The target is a heavy metal transport/detoxification protein from Propionibacteriaceae.

Target sequence: MKSKYVVTGMTCGHCVNHVTEEVSALPGVRKVKVKLDDGSMAITSAEPIDFDAIKAAVTEAGEDYQVQPA

Starting antibody Fv, numbered sequentially along each chain: VH: QVQLQESGPGLVKPSETLSLTCTVSGGSLTSEHLQNGWIRQPPGKGLEWIGSIDPSGSANYNPSLKSRVTISVDTSKNQFSLKMNSMTAADTAVYYCARIVFIEGYDDPDRILAYFSYWGQGTLVTVSS VL: QSALTQPPSVSGAPGQRVAISCTGSSADIGADNDVHWYQQLPRTAPKLLIYGGSNPRSGVPDRFSGSQSGTSASLVITGLQPEDEADYFCQSYVSSSGISVFGTGTKVTVL

A model of the two together, with the target as the first chain:
Amino acid sequence: MKSKYVVTGMTCGHCVNHVTEEVSALPGVRKVKVKLDDGSMAITSAEPIDFDAIKAAVTEAGEDYQVQPA
Amino acid sequence: QVQLQESGPGLVKPSETLSLTCTVSGGSLTSEHLQNGWIRQPPGKGLEWIGSIDPSGSANYNPSLKSRVTISVDTSKNQFSLKMNSMTAADTAVYYCARIVFIEGYDDPDRILAYFSYWGQGTLVTVSS
Amino acid sequence: QSALTQPPSVSGAPGQRVAISCTGSSADIGADNDVHWYQQLPRTAPKLLIYGGSNPRSGVPDRFSGSQSGTSASLVITGLQPEDEADYFCQSYVSSSGISVFGTGTKVTVL
């Protein structure tokens, strides 16, 4: 299953890696792809992931980051 | 948030096998971007990487330890383990488990970033007769 | 396993700048082998400080910075504080063999 989001507030390439780590730790997540250019985030998972959990993981990576469904 | 905790015996006799377990809470072990590893530190000395394992059970080991080390993972229990055979006094150390972030570099997919993002508190293992 | 080379110790007064070098072979440090840094406070586990050569972990004070060029990397602490007294380790990953390599460690003493 693949779901898509937009993450805003990332200002540098290394921010992408921390978002990837925190979202990857969510239950059932197999792969995460984040791009700095447009803030796109694609999540591959076994099951649908609760959006509140995604928001919490993104906030853990950076308190100024925000995420919306794409 | 992610926490790692080592468990196992603090005392091992020479020539016997060390067995340690790391329990992970606050996160899962299923993502291809995460691996799990073991590192040790003899008292007053530096860090030595022992090995790491991915979610599929594929492991890499420090070449100097490879013949006597086995790492395994049980993703359903959120645990991974270390077995080390033929322990000697030189193996006395604090043993850490750690989470490894394992991802491609932002600007180059051939560039692999692999670093230890979260560490357990460590457990002292003493090898003594 | 070879280790990355670090000076055994460096020292500075509060407010001063200290730098810690980390050197390795071209197989251990290079364009595809980023250096990561860890702080180990007394009697605690290591904690990730800098990753990918120059990227601070969230919550790391601005006075910590990393850089990497050729087969060397450097961790710099500006405005040295008493709480920075710790052991510091560099680390790299050799993707061709799947091996992680730690540096020999540097004790930072605040005078």

Every structure and outcome here is computed: a prediction, not an assay, decides each verdict.

In trial 1, heavy p.His33Leu + p.Ala59Thr with light p.Asn55Tyr + p.Pro56Arg reduces predicted binding, and the variant cannot be placed reliably on the target. In the starting design, heavy His33 in CDR-H1 lies against target Thr20, Lys31 and Val32 and hydrogen-bonds to the Val32 backbone, which a leucine side chain cannot do. Light Asn55 in CDR-L2 hydrogen-bonds to target His14, while the other two positions make no lasting contact. Either polar contact could matter.

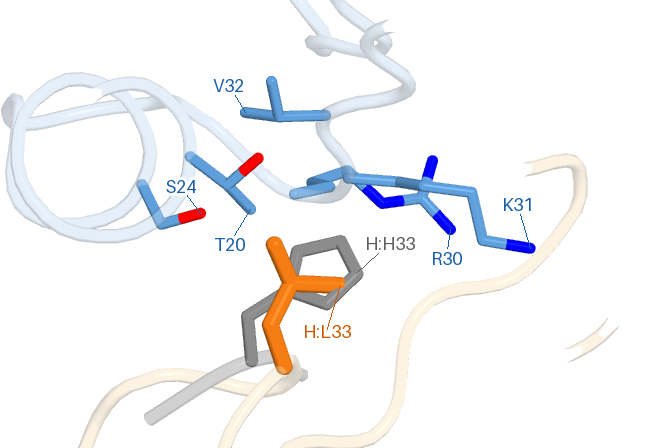
Heavy p.His33Leu, old side chain gray and new orange, with target Thr20, Lys31 and Val32 in blue. Only one of the repeated predictions is pictured each time, with dashes for its possible hydrogen bonds; the text goes by what most predictions agree on, which may be fewer bonds.

Trial 2, heavy p.His33Phe with light p.Asn55His, scores below the starting design, again without a dependable pose. Phenylalanine keeps a flat ring at heavy 33 but lacks the nitrogen needed to bond to target Val32. Histidine at light 55 stays polar but presents a different shape to target His14. Their effects cannot be separated here.

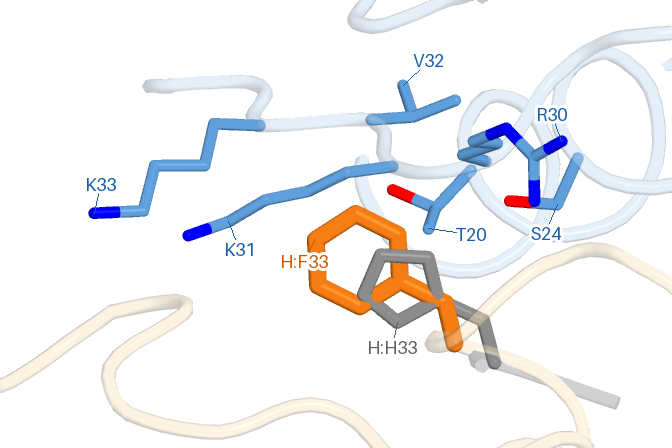
Heavy p.His33Phe beside target Thr20, Ser24, Lys31 and Val32.

Heavy p.His33Phe + p.Ile103Met, trial 3, is predicted to be deleterious. Heavy Ile103 in CDR-H3 rests on target Asn17, and methionine replaces its branched side chain with a longer, flexible one. No clear pose emerges. The recurring loss of heavy His33 suggests that the starting interface depends on it.

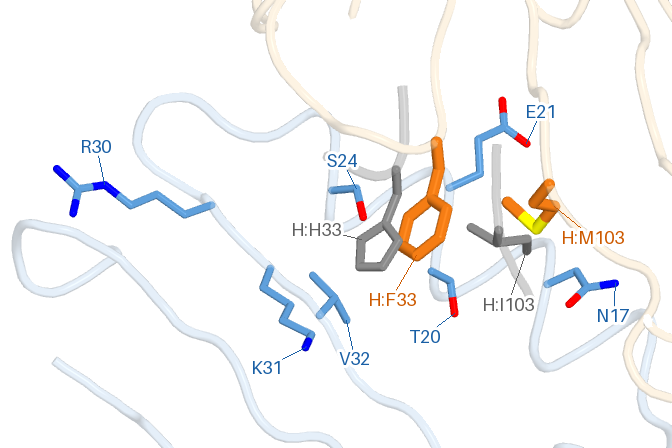
Heavy p.His33Phe + p.Ile103Met with target Asn17, Thr20, Glu21 and Val32.

Trial 4 combines heavy p.Arg99His + p.Val101His + p.Tyr118Arg with light p.Tyr51Ile, and predicted binding is reduced. In the starting design, heavy Arg99 grazes target Glu21 and Ala25, heavy Val101 sits against Glu21, and heavy Tyr118 hydrogen-bonds to Glu22. Light Tyr51, a framework residue, covers target His14 and Asn17 and bonds to the His14 backbone. So much changes along this target helix that the resulting uncertain pose has no single identifiable cause.

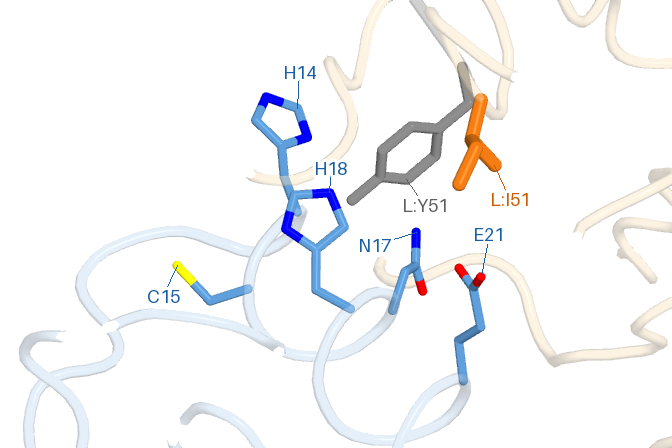
Light p.Tyr51Ile near target His14, Asn17 and His18.

With heavy p.Ser31Asn + p.Tyr106His, trial 5 scores below the starting design and yields no trustworthy pose. Heavy Ser31 nestles against target Ser24 and hydrogen-bonds to it, while its backbone pairs with target Val29. Heavy Tyr106 lies over target Gly13 and Leu36. Asparagine may crowd the first site, and the smaller, more polar histidine may cover the second less well.

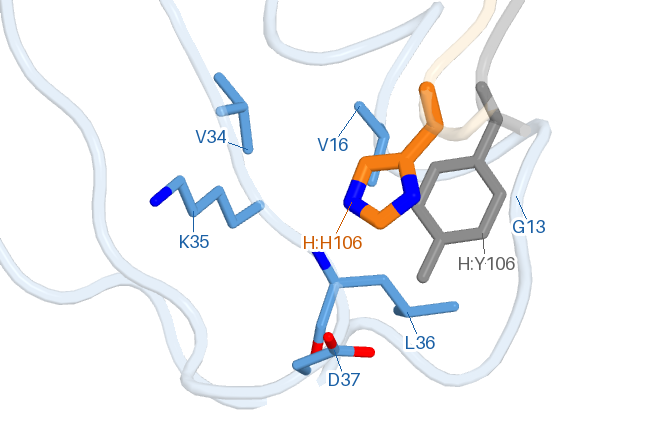
Heavy p.Tyr106His with target Gly13, Val16, Lys35 and Leu36.

In trial 6, heavy p.His33Phe + p.Leu34Phe is predicted to be deleterious, and the binder's placement is unresolved. Heavy Leu34 fits against target Ser24 and Ala25, small helix residues that offer little recess for a ring. Extra bulk there may compound the loss of the bond from heavy His33 to target Val32.

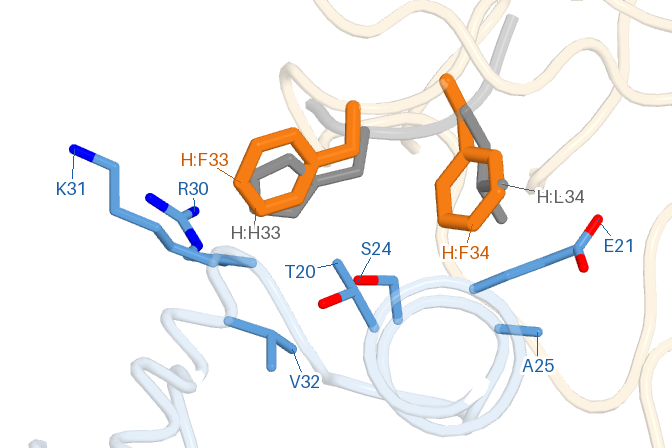
Heavy p.His33Phe + p.Leu34Phe facing target Thr20, Ser24, Ala25 and Val32.

Trial 7, heavy p.Ser56Asp with light p.Asn55Tyr, leaves predicted binding essentially unchanged, so the starting design remains the current lead. Heavy 56 in CDR-H2 stays clear of the target. Light Tyr55 still leans on target His14 but gives up the asparagine's hydrogen bond. Heavy Tyr118 also loses its bond to target Glu22, and light Arg57 its packing on His18. These contacts appear dispensable, and the tyrosine is unlikely to explain trial 1 by itself.

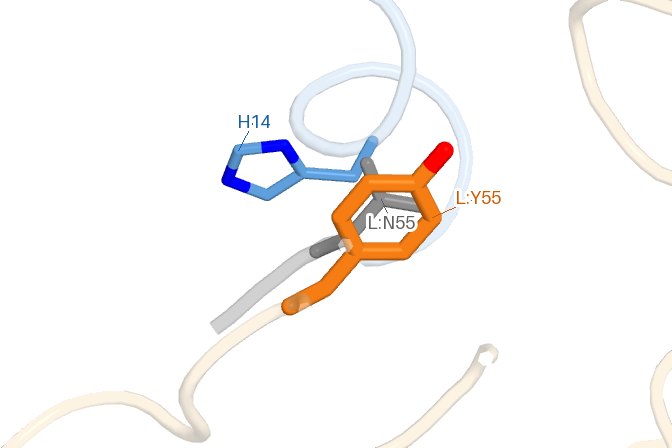
Light p.Asn55Tyr beside target His14.

Predicted binding is improved in trial 8 by heavy p.Gly105Asp with light p.Asn55His. Heavy Gly105 had no steady contact, whereas aspartate hydrogen-bonds to target Asn17, whose amide is a natural donor for a carboxylate. Light His55 rests on target His14 without the former hydrogen bond.

CDR-H1 adjusts too: heavy Ser28 bonds to the target Val29 backbone, heavy Glu32 forms a salt bridge with Lys31, and heavy His33 reaches Ser24. Hydrogen bonds from heavy Ser31, Ser117 and Tyr118 to target Ser24, Glu21 and Glu22, respectively, disappear. The aspartate is a plausible but unproven source of the gain. Both substitutions enter the current lead.

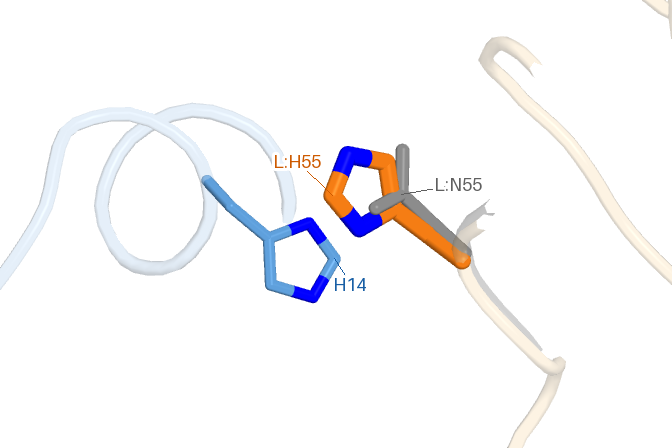
Light p.Asn55His at target His14, with the old binder laid onto the new pose.

Trial 9, heavy p.Thr30Trp + p.Ile103Thr, scores far below the current lead and has no reliable pose. Heavy Thr30 hydrogen-bonds to the backbone of target Val29, in a loop where tryptophan may be too large. Heavy Ile103 now sits on target Thr20, and threonine would offer less nonpolar surface there.

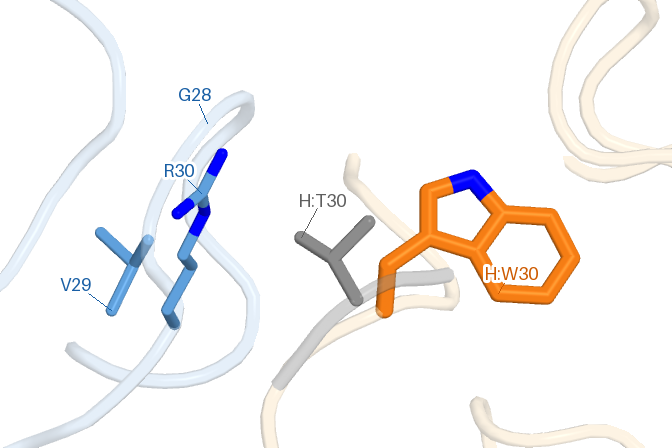
Heavy p.Thr30Trp next to target Gly28, Val29 and Arg30.

In trial 10, heavy p.Ser31Glu + p.Glu32Asp + p.Asp105Thr with light p.His55Thr sharply reduces predicted binding, leaving the pose undetermined. Glutamate puts length and charge into heavy Ser31's close fit with target Ser24. Aspartate shortens the heavy 32 side chain that reaches target Lys31. The threonines remove the carboxylate bonded to target Asn17 and the ring lying on His14. Any of these could contribute.

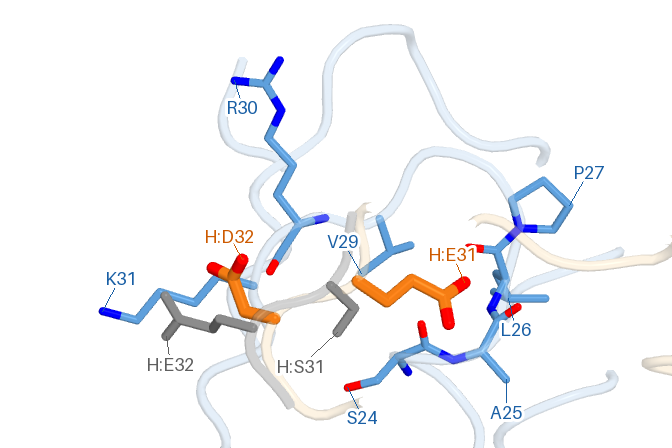
Heavy p.Ser31Glu + p.Glu32Asp near target Ser24, Val29, Arg30 and Lys31, with the variant laid onto the earlier design's pose.

Heavy p.Ser31Ile + p.Ser117Asp, trial 11, is predicted to be strongly deleterious, with no settled placement. Isoleucine adds branched bulk where heavy 31 approaches target Ser24 and Val29. Heavy Ser117 only brushes target Glu21, but an aspartate there could bring like charges together. Crowding and repulsion are both plausible.

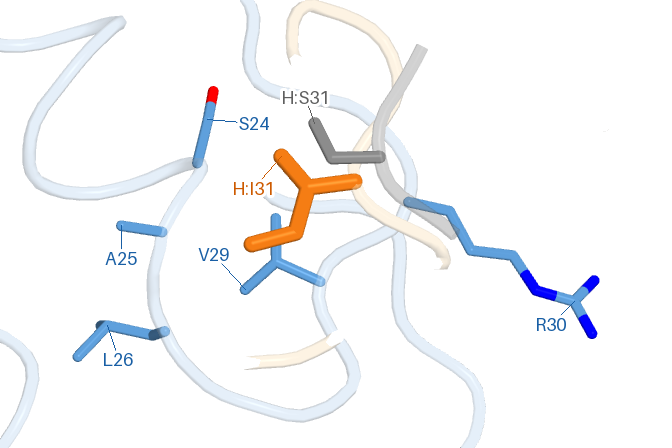
Heavy p.Ser31Ile near target Ser24, Ala25 and Val29, with the variant laid onto the earlier design's pose.

For trial 12, heavy p.Ser31Asp + p.Leu34Val, predicted binding is again greatly reduced and the pose is in doubt. Aspartate brings charge close to the target backbone near Ser24 and Val29. Heavy Leu34 only skims target Ser24 and Ala25 in the current lead, so position 31 is the likelier culprit, although valine might also alter the loop's shape.

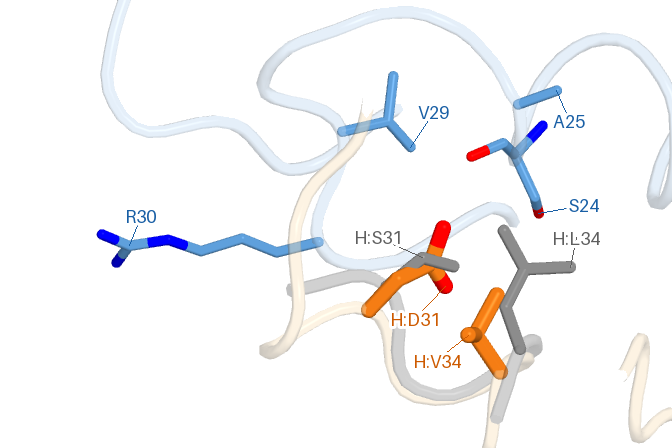
Heavy p.Ser31Asp + p.Leu34Val with target Ser24, Ala25 and Val29.

Trial 13, heavy p.Gly27Val + p.Ser31Trp, scores well below the current lead and gives no credible pose. Heavy Gly27 passes lightly by target Ala25 and Pro27, and valine would restrict its backbone freedom. Tryptophan greatly enlarges heavy 31. Polar, acidic and hydrophobic replacements for Ser31 have all accompanied losses, which suggests a size limit, though none comes as a lone substitution.

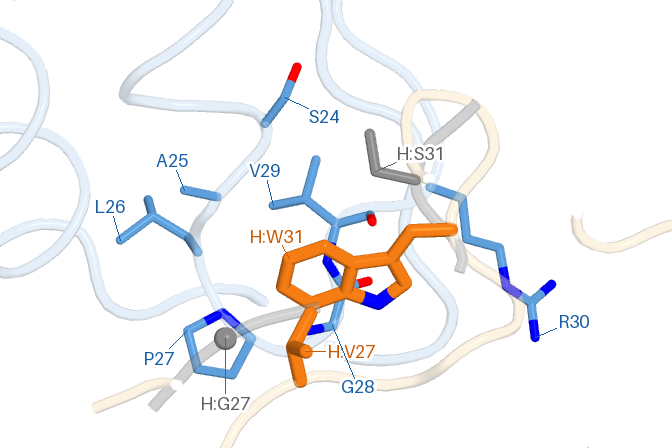
Heavy p.Gly27Val + p.Ser31Trp with target Ser24, Ala25, Pro27 and Val29.

In trial 14, heavy p.Ile103Met with light p.Ser95Lys is predicted to be beneficial. Where isoleucine touched target Thr20, methionine stretches across Asn17, Thr20 and Glu21, as suits a flexible chain lying along a helix. Light 95 in CDR-L3 contacts the target in neither form, so methionine is the likelier contributor, despite its presence in trial 3.

Heavy Ser28 moves from target Val29 to lie on Pro27 and bond to the Gly28 backbone, and heavy Ser31 regains its bond to Ser24. The salt bridge to target Lys31 and the bond from heavy Asp105 to Asn17 lapse. This variant becomes the current lead.

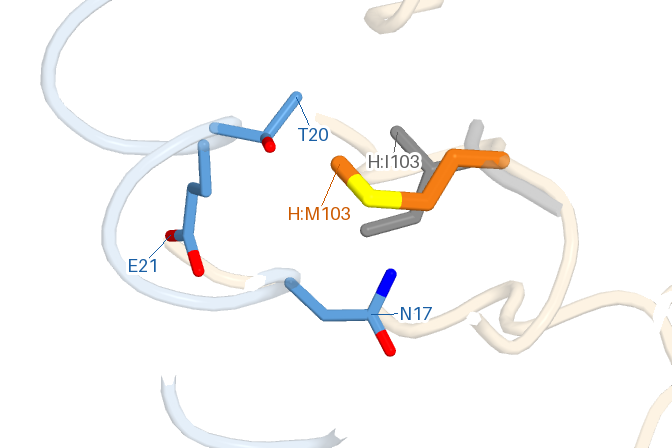
Heavy p.Ile103Met alongside target Asn17, Thr20 and Glu21.

Trial 15, heavy p.Ser28Asp + p.Glu104Pro with light p.Asp28Glu + p.Asp34Tyr, scores above the current lead and replaces it. Heavy Asp28 keeps the serine's contacts with target Pro27 and Gly28. Heavy Pro104 loses the backbone hydrogen bond that glutamate made to target Asn17 and scarcely touches it, but heavy Asp105 bonds to Asn17 again. Neither light substitution, both in CDR-L1, reaches the target.

Heavy Ser31 loses its bond to target Ser24, and heavy Met103 and Ser117 let go of Glu21. Proline may steady CDR-H3, but the contacts alone do not explain the gain.

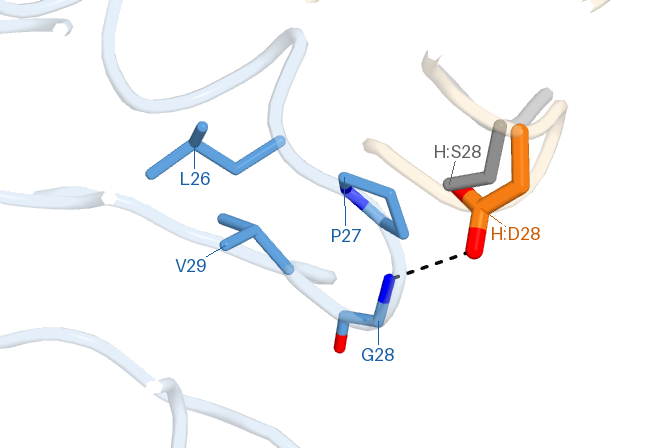
Heavy p.Ser28Asp beside target Pro27, Gly28 and Val29.

With heavy p.His33Phe + p.Phe102Asn in trial 16, predicted binding is improved, and both substitutions are carried forward. Heavy His33 touched target Thr20, Ser24, Lys31 and Val32 and bonded to the Val32 backbone, yet phenylalanine keeps only Thr20. Heavy 102 makes no steady contact before or after. Heavy Ser31 gains a bond to the target Ser24 backbone as heavy Thr30 loses its bond to Val29.

The thinner contacts do not account for the improvement. Since Phe33 also appears in trials 2, 3 and 6, its effect probably depends on its surroundings, perhaps Asn102 or the remodelled CDR-H3.

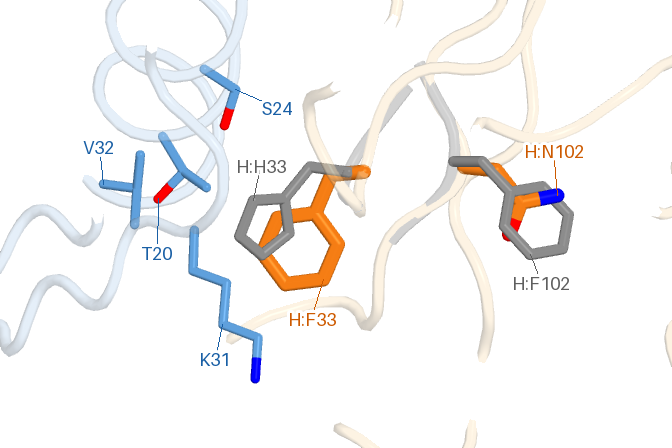
Heavy p.His33Phe + p.Phe102Asn with target Thr20, Ser24, Lys31 and Val32.

Trial 17, light p.Tyr51Asn + p.His55Gln, is predicted to be neutral, and the current lead stands. Light Asn51 no longer reaches target His14 as the tyrosine did, while light Gln55 both packs against His14 and adds a hydrogen bond. The changes may offset each other, or this edge of the interface may simply be tolerant.

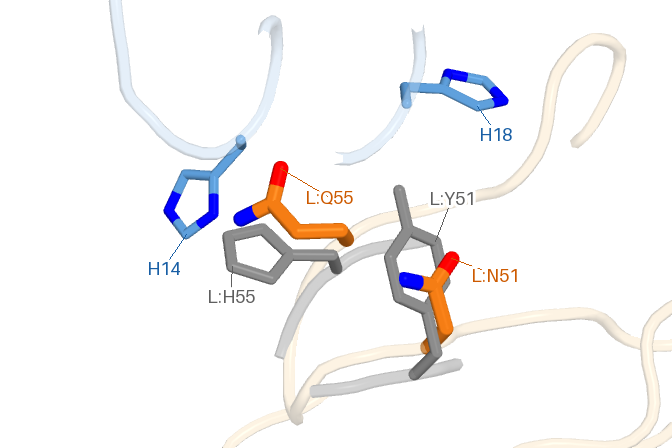
Light p.Tyr51Asn + p.His55Gln near target His14 and His18.

The best design is that of trial 16, which scores far above the start and has a confidently modelled interface. It carries heavy p.Ser28Asp + p.His33Phe + p.Phe102Asn + p.Ile103Met + p.Glu104Pro + p.Gly105Asp and light p.Asp28Glu + p.Asp34Tyr + p.Asn55His + p.Ser95Lys.

Its sequence: VH: QVQLQESGPGLVKPSETLSLTCTVSGGDLTSEFLQNGWIRQPPGKGLEWIGSIDPSGSANYNPSLKSRVTISVDTSKNQFSLKMNSMTAADTAVYYCARIVNMPDYDDPDRILAYFSYWGQGTLVTVSS VL: QSALTQPPSVSGAPGQRVAISCTGSSAEIGADNYVHWYQQLPRTAPKLLIYGGSHPRSGVPDRFSGSQSGTSASLVITGLQPEDEADYFCQSYVKSSGISVFGTGTKVTVL

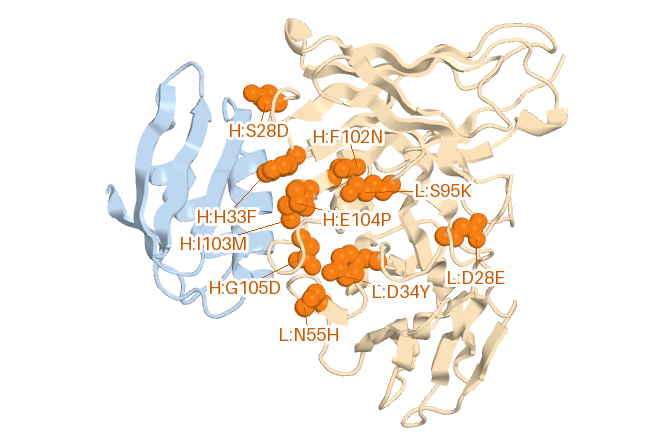
The whole final complex, target pale blue and binder pale orange, with side chains that differ from the start as orange spheres.

The predictions favor a binder that covers the target helix from Gly13 to Ala25, largely through CDR-H3. Target Asn17 takes a hydrogen-bond acceptor at heavy 105 and nonpolar packing from heavy Leu113 and a flexible Met103, which also reaches Thr20. Target Glu21 is met by packing from heavy Val101, a hydrogen bond from heavy Tyr115 and a salt bridge from light Arg57. A large aromatic suits heavy 106, where tyrosine spans target Gly13, Val16, Lys35 and Leu36. Target His14 accepts either a ring or an amide at light 55.

In CDR-H1, the predictions favor a close fit: serine or aspartate at heavy 28 by target Pro27 and Gly28, a small serine at heavy 31, and leucine at heavy 34 against Ser24 and Ala25. Heavy Glu32 pairs its backbone with target Arg30 and lies along Lys31. Phenylalanine at heavy 33 is favored only alongside Asn102 in the later background. The changes to avoid, judging from combined substitutions, are added bulk at heavy 27, 30 or 34, anything larger than serine at heavy 31, and negative charge beside target Glu21.